Mutations in a minibinder designed against L-threonylcarbamoyladenylate synthase

The target was L-threonylcarbamoyladenylate synthase from a Deltaproteobacteria bacterium.

Target sequence: MSACRGRSRLRATTEAAVAALAAGELVVFPTETVYGLGADALSEDAVARLVAVRGREPEKPILVLVAGLAMAETVAAEIPPPARRLAERFWPGPLTLVLAARDRLPAALTAGSGTIGVRVPGHPVAAAVVTGLGRPVTAPSANPPRGTPPRRVEEARATFGDGVAVYLDGGELPGGASTVAVLEEGRVRVLRTGPVSEQALRRALEGD

Starting binder sequence: MRSRREREAAELFWSMFERLRQRYGTYEEAIEAFERYLAEAKRRGLADVEEYERRLRRLRGWLDDPI

The two are predicted to dock like this:
């Protein structure tokens, strides 16, 4: 009975999370690694609210979650062939691609770098939130600057309280970190190795 | 489109980063080593140090978030 009740609350809460995001409010949601703090990434007001509530480290950009390559194009200036190959092979999943950013994004997303980190999440709750909103969702870890990234929703709730409209409980998350690859000058550079290995990335690109 | 000079600078930056990654056990250690190298180059008045410092800060920014 408790498992069925928990699943029903998660589903109903996901609908509430999407409504909150559409209204410019913040949500906390689970991902493959830790809990993320979500805002409508294309809303200046929502991103400003995120910065005010979370606190911001001015030189740290904020990655966004997308539902697929078409949505990725709303934030990336281009998705060159090697990035498209990696996305087709590893998304949904724990691979972040750092791509050239479009103009006119909220400034906090790029932090002056001209780049944007993008991922199609593999976690079913995160995927449902992004798909339900139909626009990119921010995903910095749901902790204050220099804080410990939360593996339990209660940690995020203790930090942000009423500053977040909806908290989606996905249980205790495993921690760890995604693989990050930078696309620059037609080259793929692995910045951080996570669940997608450098060898797997190289093999996916060999068909170039 | 970036100029030939900008492309060459990017390639040199990534070549150094890759070499340091191979020499050191973690990405954090490689970045710290690169920062030390750039601080020494700056004291000696070598060119382009500020550009490489900016690139390195951007990379560190993507590393700090585990999502």
């Amino acid at each position: 009975m408790s498992a069925c009740r928990g699943r029903s609350r998660l589903r109903a809460t996901t609908e509430a999370a999407v409504a909150a995001l559409a209204a410019g409010e913040l949500v906390v949601f689970p991902t493959e690694t830790v809990y993320g703090l979500g805002a409508d990434a294309l809303s200046e007001d929502a991103v400003a609210r995120l910065v005010a509530v979370r606190g911001r480290e001015p030189e740290k950009p904020i990655l966004v979650l997308v539902a697929g390559l078409a949505m990725a194009e709303t934030v990336a200036a281009e998705i060159p062939p090697p990035a498209r190959r990696l996305a087709e092979r590893f998304w949904p999943g724990p691979l972040t691609l750092v791509l050239a950013a479009r103009d006119r994004l909220p400034a906090a997303l790029t932090a002056g770098s001209g780049t944007i980190g993008v991922r199609v999440p593999g976690h079913p709750v995160a995927a449902a939130v992004v798909t339900g909103l139909g626009r990119p969702v921010t995903a910095p870890s749901a902790n204050p600057p220099r804080g410990t990234p939360p593996r339990r929703v209660e940690e995020a709730r203790a930090t942000f309280g009423d500053g977040v409209a909806v908290y989606l409980d996905g249980g205790e998350l495993p921690g760890g970190a995604s693989t990050v690859a930078v696309l620059e000058e037609g080259r793929v550079r692995v910045l951080r190795t996570g669940p997608v290995s450098e060898q797997a990335l190289r093999r996916a690109l060999e068909g170039d | 489109m970036r100029s030939r000079r900008e492309r060459e600078a990017a390639e040199l930056f990534w070549s150094m980063f890759e070499r340091l990654r191979q020499r050191y056990g973690t990405y954090e250690e490689a970045i710290e080593a690169f920062e030390r190298y750039l601080a020494e180059a700056k004291r000696r008045g070598l060119a382009d140090v500020e550009e490489y410092e900016r690139r390195l800060r951007r990379l560190r920014g993507w590393l700090d978030d585990p999502i």

All structures and outcomes described here were computed, and no affinity was measured.

Trial 1 introduced Arg58Gln in the binder's third helix, where the arginine had packed against target Ser113. The prediction, in short, was no change in binding, and the starting design remained the running best. Glutamine kept the Ser113 contact, which suggested that a positive charge was not required there.

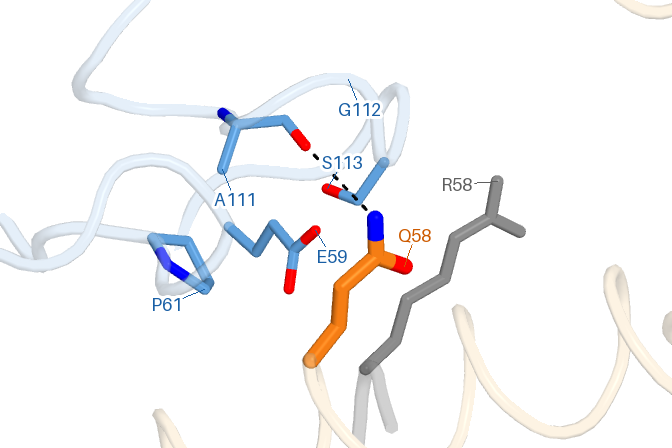
Arg58Gln near target Ala111, Gly112 and Ser113, with the old side chain in gray, the new one in orange and target residues in blue. Throughout, dashed lines are the polar contacts of just the one model drawn; the text follows the consensus of the predictions, so the two can differ.

Trial 2 combined Trp14Glu+Tyr27His+Asp65Gln. Trp14, in the first helix, had lain against target Val182 and Arg189 and hydrogen-bonded to Glu184. Tyr27, in the second, had contacted target Leu191, Arg192 and Thr193, while Asp65, in the C-terminal tail, had engaged target Pro140, Ser141 and Arg192. Together the mutations yielded a much looser predicted binder and were dropped. The model could not place this variant reliably on the target. Replacing a large aromatic ring with an acid near target Glu184 may have been costly, but no mutation could be blamed individually.

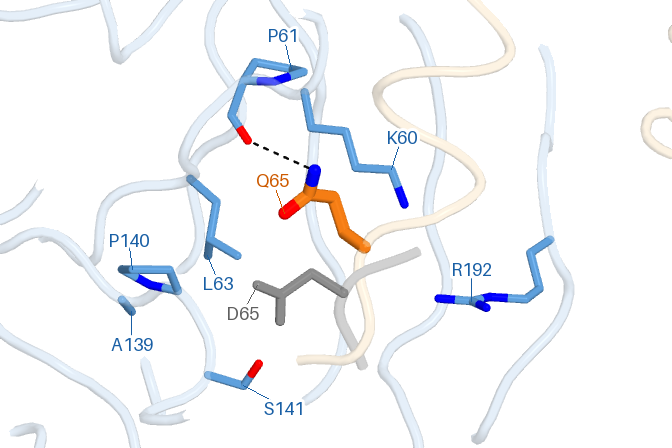
Asp65Gln with target Pro140, Ser141 and Arg192.

Trial 3 made Phe17Tyr+Tyr27Pro+Trp62Tyr, one mutation in each helix. Phe17 had rested on target Leu191, and Tyr27 on target Leu191 and Arg192, with a hydrogen bond to the Thr193 backbone. Trp62 had filled a site formed by target Pro61, Ile62, Leu63, Val98, Ile116 and Gly117. The variant's predicted affinity rose far above that of the running best, and all three mutations were carried forward.

Tyr17 kept the contact with target Leu191, reached Arg189 and hydrogen-bonded to the Val190 backbone. Pro27 packed against target Val190, Leu191 and Thr193. Tyr62 retained much of the tryptophan's packing and added hydrogen bonds to target Thr115 and the backbone from Thr115 to Gly117. Binder Glu18 also gained a salt bridge to target Arg187, and binder Glu28 gained hydrogen bonds to target Thr193. Tyrosine plausibly suited strands that offered both nonpolar surface and free backbone groups, although the credit could not be divided among the mutations.

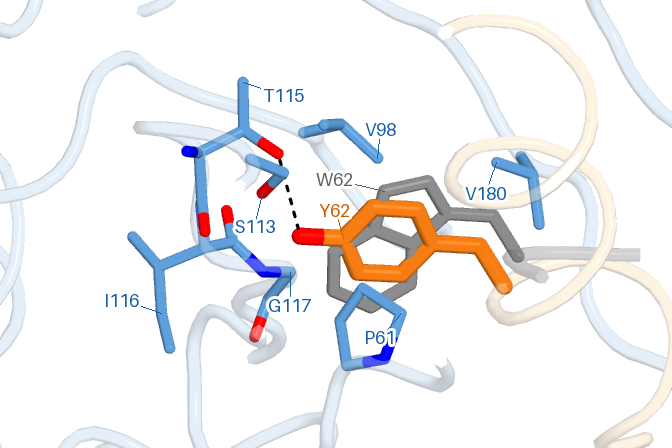
Trp62Tyr with target Pro61, Val98, Thr115, Ile116 and Gly117.

Trial 4 tested Leu63Phe in the binder's third helix. The leucine had packed against target Val180 and Leu191, with its backbone hydrogen-bonded to Arg192. The expected result was much worse binding, and leucine was retained. Phenylalanine kept the backbone bond but packed on target Arg192 instead. Binder Glu18, Pro27 and Ile31 also lost contacts, suggesting that the rigid ring fitted poorly and shifted the neighboring helices.

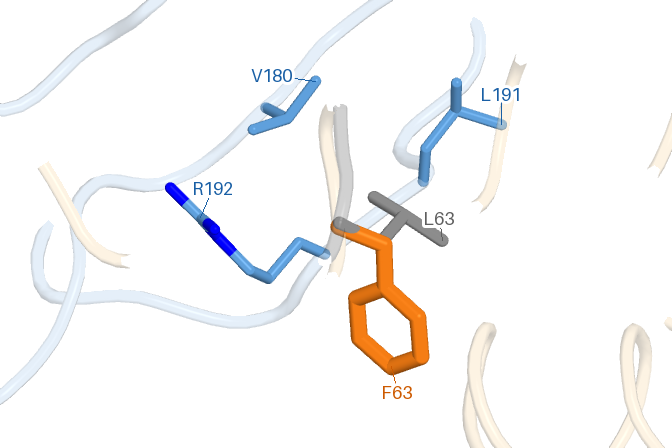
Leu63Phe with target Val180, Leu191 and Arg192.

Trial 5 combined Ile31Arg+Tyr62Trp+Asp65Ser. Ile31, in the second helix, had touched target Leu191. Tyr62 had packed and hydrogen-bonded along target Thr115 to Gly117, and Asp65 had contacted target Pro140, Ser141 and Arg192. These mutations gave a looser binder in the model and were not kept. Arg31 hydrogen-bonded to the backbone of target Leu191, and Ser65 to that of target Ala139 and Ser141. Trp62 packed more broadly and still bonded to target Thr115, but lacked the tyrosine's bonds to the strand backbone. That loss may have contributed, though the other mutations could also have been responsible.

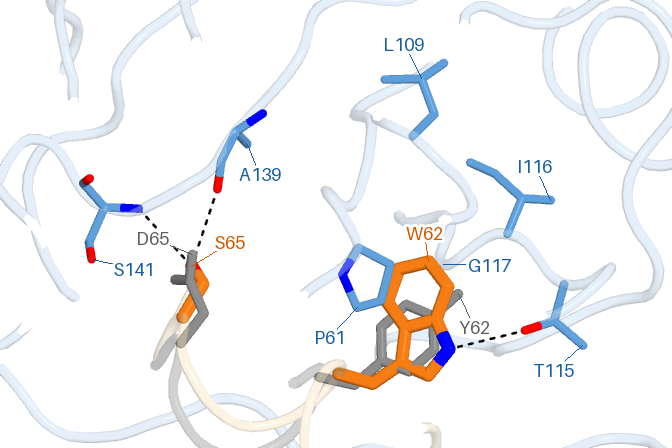
Tyr62Trp+Asp65Ser with target Thr115, Ile116, Gly117, Ala139 and Ser141.

Trial 6 placed Ile67Asn at the binder's C-terminus. The isoleucine had nestled among target Thr31, Val34, Leu63, Ala139 and Ser141, with a backbone bond to Ser178. Predicted affinity stayed about level with the running best, which was unchanged. Asparagine kept the backbone bond and hydrogen-bonded to target Thr31 and Thr33 and to the backbone of Val34 and Ala139. The pocket apparently offered enough polar partners for a similarly sized amide to make up for the lost hydrophobic packing.

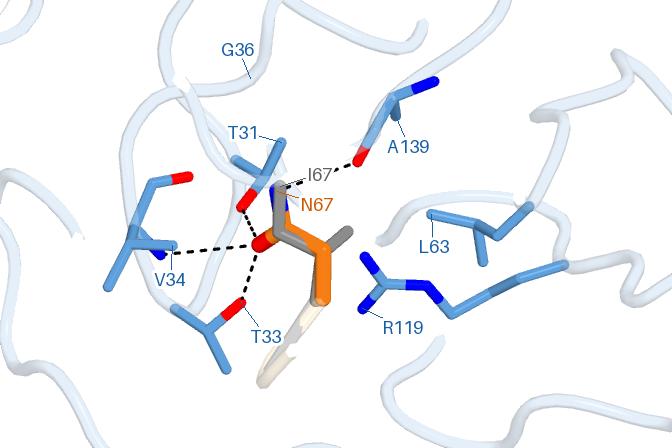
Ile67Asn with target Thr31, Thr33, Val34 and Ala139.

Trial 7 made Tyr17Leu, replacing a residue that had packed on target Arg189 and Leu191 and bonded to the Val190 backbone. The prediction came down to worse binding, so tyrosine stayed. Leucine only grazed target Leu191. The hydrogen bond from binder Trp14 to target Glu184 also disappeared, as did the salt bridge from binder Glu18 to target Arg187. A shorter side chain without a hydroxyl probably could not hold the first helix as closely against this strand.

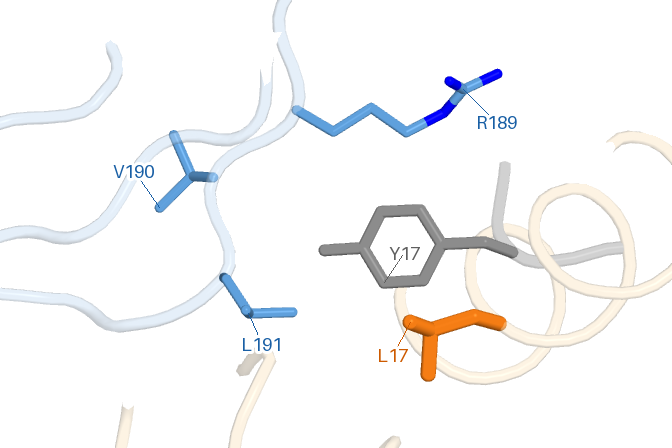
Tyr17Leu with target Arg189, Val190 and Leu191.

Trial 8 tested Arg55His in the third helix, where the arginine had made only marginal contact with target Glu184. The mutation yielded a looser predicted binder and was set aside. Histidine made no lasting contact with the target. So small a change in contacts did not explain the result, although arginine may have supplied a longer-range attraction to the glutamate.

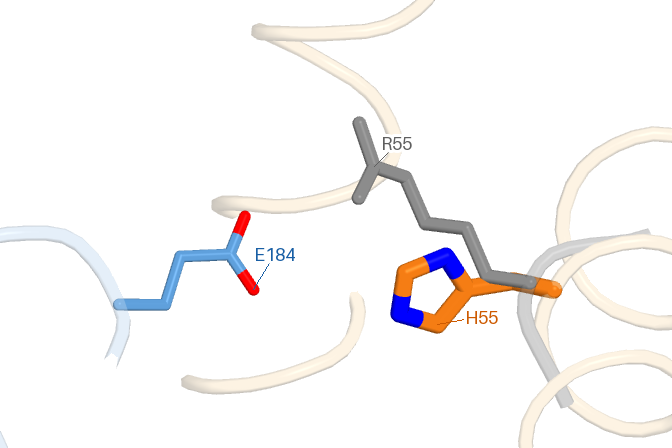
Arg55His with target Glu184.

Trial 9 combined Tyr62Ile+Leu63Pro+Ile67Thr. Binder Tyr62 had engaged target Pro61, Val98 and Thr115 to Gly117. Binder Leu63 had contacted target Val180, Leu191 and Arg192, and Ile67 had occupied the pocket by target Thr31 and Val34. Predicted affinity sank far below the running best, and the variant was discarded. No dependable bound arrangement emerged. Isoleucine lacked the tyrosine's ring and hydroxyl, and proline could have distorted the end of the helix, but the individual effects were not separable.

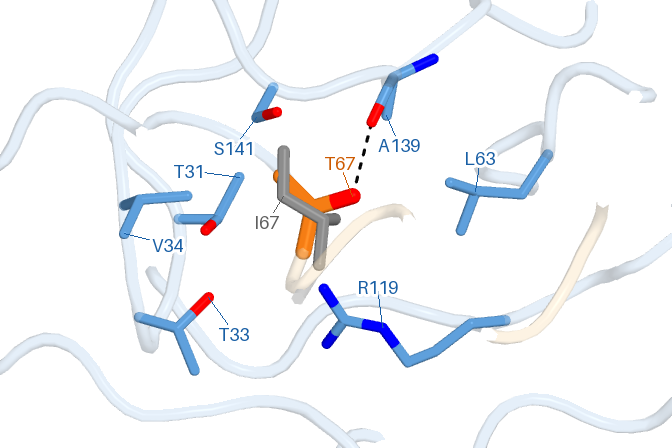
Ile67Thr with target Thr31, Thr33, Val34 and Ala139.

Trial 10 introduced Glu28Ile in the second helix. The glutamate had packed against target Thr193 and hydrogen-bonded to its side chain and backbone. Worse binding was predicted, and glutamate was kept. Isoleucine found no consistent partner, while binder Glu18 lost target Arg187 and binder Ile31 lost target Leu191. This loop of the target seemed to call for a hydrogen-bond acceptor, which a hydrocarbon side chain could not provide.

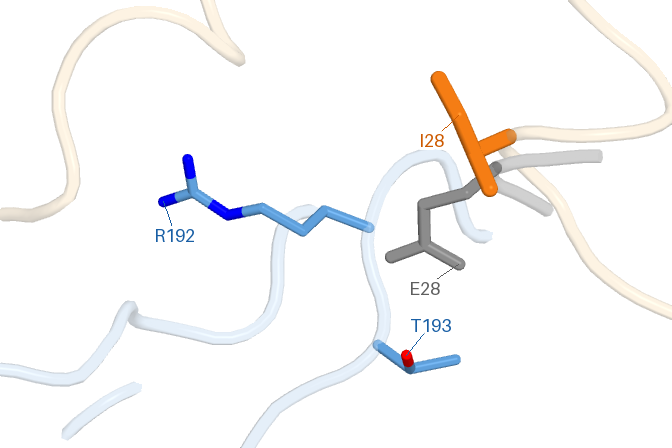
Glu28Ile with target Arg192 and Thr193.

Trial 11 made Arg2Trp+Arg21His+Ile67Val. Arg2, near the N-terminus, had formed a salt bridge with target Glu184, and Arg21, in the first helix, had formed one with target Glu198. Ile67 had packed against target Thr31, Val34, Leu63, Ala139 and Ser141. The combination produced a much looser binder in the model and was not adopted. Trp2 merely packed on target Glu184, and His21 had no stable partner. Val67 lost target Val34 and Ala139 but added a backbone bond to Arg119. Removing the salt bridges was a plausible cause, though it was not isolated from the change in the pocket.

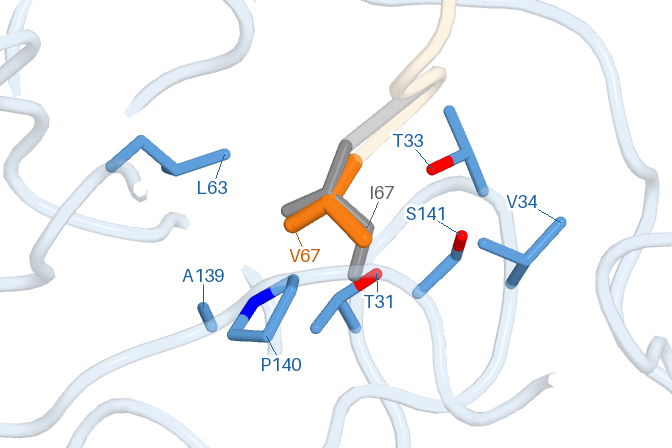
Ile67Val with target Thr31, Val34, Leu63, Ala139 and Ser141.

Trial 12 combined Ala10Ile+Glu53Gln+Leu63Met. Ala10, in the first helix, had just brushed target Glu184, and Glu53, in the third, had no regular contact. Binder Leu63 had packed on target Val180 and Leu191 and bonded to Arg192. Predicted affinity remained roughly level, and the running best stood. Ile10 only skimmed target Glu184 and Glu185, and Gln53 still had no partner. Met63 lost target Val180 but kept Leu191 and the backbone bond to Arg192. A flexible aliphatic chain thus appeared tolerable where phenylalanine had not been, unless the other mutations masked a cost.

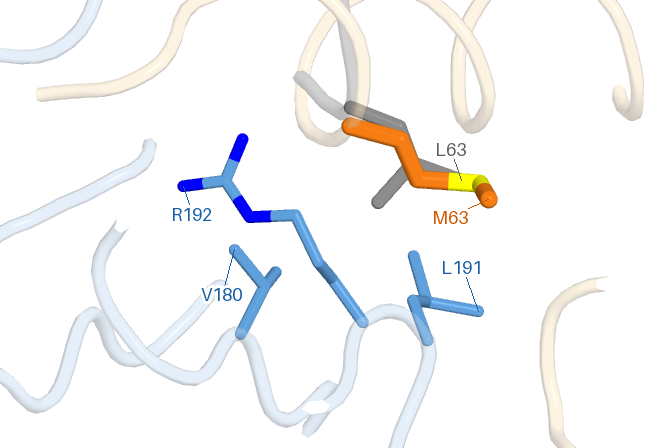
Leu63Met with target Val180, Leu191 and Arg192.

Trial 13 tested Arg58His. In the running best, this arginine had packed on target Gly112 and Ser113 and hydrogen-bonded to the backbone of Ala111 and Gly112. The prediction was better binding, and this variant became the running best. Histidine kept target Ser113 and the Ala111 bond and added packing against Glu59. Nearby, the backbone of binder Gly61 and the side chain of binder Asp65 both engaged target Arg56, and the backbone of binder Ile67 bonded to target Arg119. Since glutamine had made no predicted difference in the starting design, the gain probably reflected the fit of the compact ring between the target's loops more than the removal of arginine.

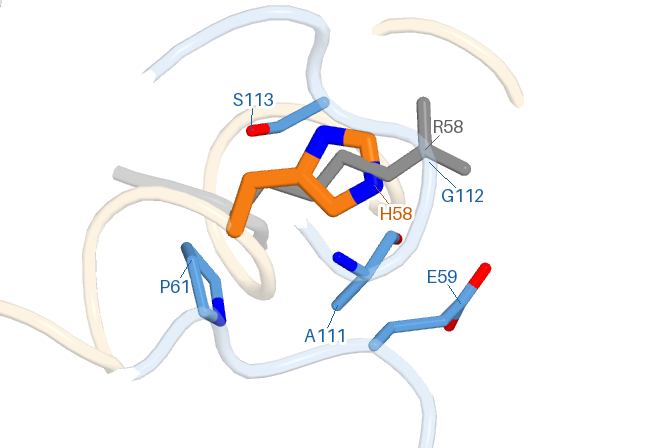
Arg58His with target Glu59, Ala111, Gly112 and Ser113.

Trial 14 made Ile31Arg alone. In the updated running best, Ile31 had no persistent contact with the target. The mutation yielded a looser predicted binder and was dropped. Arginine gained a hydrogen bond to the backbone of target Leu191, so the contacts did not account for the decline. Possible costs included placing a positive charge near target Arg192 and disturbing the packing of the binder's own helices.

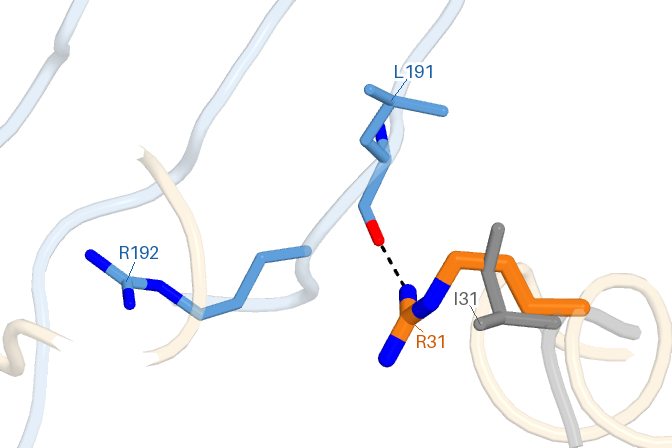
Ile31Arg with target Leu191 and Arg192.

Trial 15 combined Ile31Arg+Arg55Ile+Leu63Phe. Ile31 had lacked a regular partner, Arg55 had lightly touched target Glu184, and binder Leu63 had packed on target Val180, Leu191 and Arg192. Predicted affinity fell below the running best, and none of the mutations was retained. Arg31 packed on and bonded to target Leu191, Ile55 made no sustained contact, and Phe63 packed only on target Leu191 while keeping its backbone bond. Binder Trp14 and Tyr17 both lost target Leu191, suggesting that the bulkier newcomers crowded the first helix away from it.

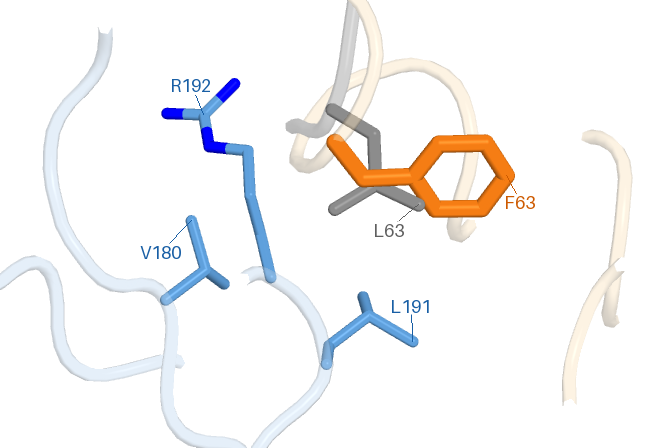
Leu63Phe with target Val180, Leu191 and Arg192.

Trial 16 applied Leu63Phe alone to the His58 design, again replacing the leucine that lay against target Val180, Leu191 and Arg192. The computed outcome was worse binding, and leucine stayed. As in trial 4, phenylalanine packed only on target Arg192 and kept its backbone bond. Binder Trp14 and Tyr17 lost target Leu191, and binder Glu18 lost its salt bridge to target Arg187. The ring alone therefore seemed sufficient to unsettle the packing around target Leu191.

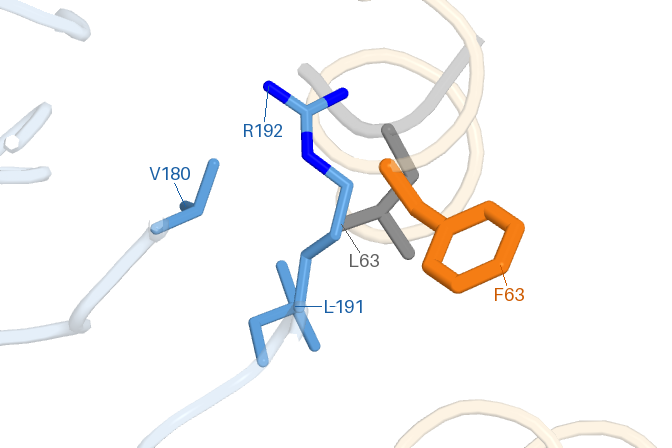
Leu63Phe in the His58 design, with target Val180, Leu191 and Arg192.

Trial 17 introduced Ile67Phe. The isoleucine had packed among target Thr31, Val34, Leu63 and Ala139 to Ser141, with backbone bonds to Arg119, Ser178 and Arg192. The mutation gave a looser predicted binder and was not kept. Phenylalanine retained target Thr31 and Ala139 and reached Leu65 and Arg119, but gave up packing on Val34, Leu63, Pro140 and Ser141. Binder Gly61, Tyr62 and Asp65 also lost polar contacts. Given that asparagine had been tolerated, the ring was probably too large for the pocket and displaced the tail.

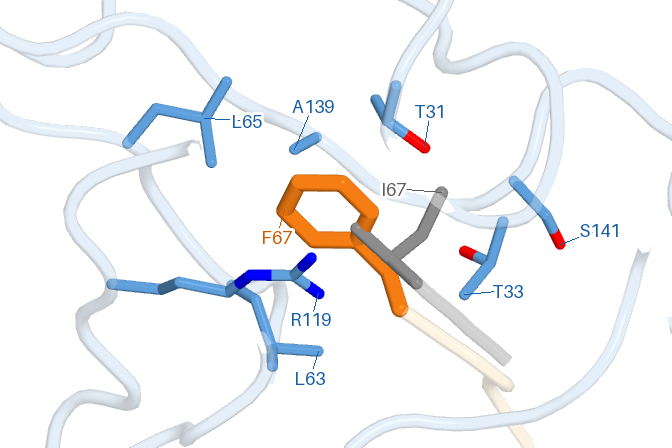
Ile67Phe with target Thr31, Leu63, Leu65, Arg119 and Ala139.

The best design overall came from trial 13 and carried Phe17Tyr+Tyr27Pro+Arg58His+Trp62Tyr. Its interface was modelled with confidence, and it was predicted to bind far better than the starting design.

Final binder sequence: MRSRREREAAELFWSMYERLRQRYGTPEEAIEAFERYLAEAKRRGLADVEEYERRLRHLRGYLDDPI

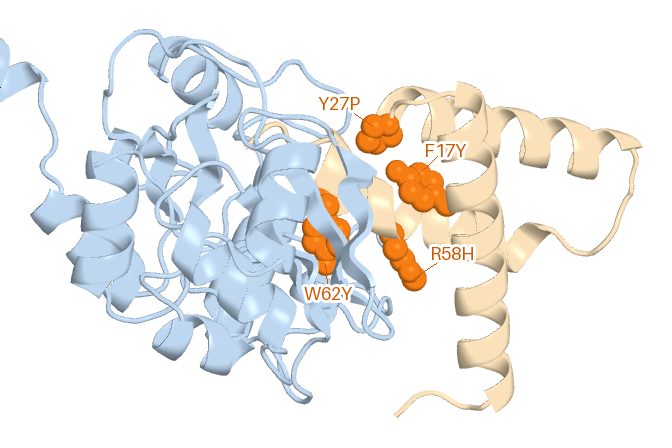
The final complex, with the target in pale blue, the binder in pale orange and the side chains that differ from the start as orange spheres.

Overall, the predictions favored a binder that combined close packing around target Leu191 with hydrogen bonds to the target's exposed backbone. Binder Trp14, Tyr17, Pro27, Leu59 and Leu63 covered that leucine. Position 17 did better with tyrosine than with leucine, and position 63 suited an aliphatic side chain, with methionine a possible substitute. Along target Thr115 to Gly117, the favored designs had a ring bearing a hydroxyl at binder position 62, although Tyr62, like Pro27, was never tested alone. A compact histidine at position 58 suited the space between target Glu59 and Ser113. The tail placed Asp65 by target Arg54 and Arg56 and Pro66 against target Val34, and its last position accepted a medium-sized residue, either isoleucine or asparagine.

Around this core, the predictions favored keeping Glu28 as a hydrogen-bond partner for target Thr193 and, for less clear reasons, Arg55. The best design also matched charges, pairing binder Arg2, Arg21 and Arg57 with target glutamates and binder Glu18 and Asp64 with basic target residues, though these pairs were not tested individually. The predictions argued against phenylalanine at binder positions 63 and 67, arginine at position 31, and side chains that gave up the hydrogen bonds at positions 17 and 28.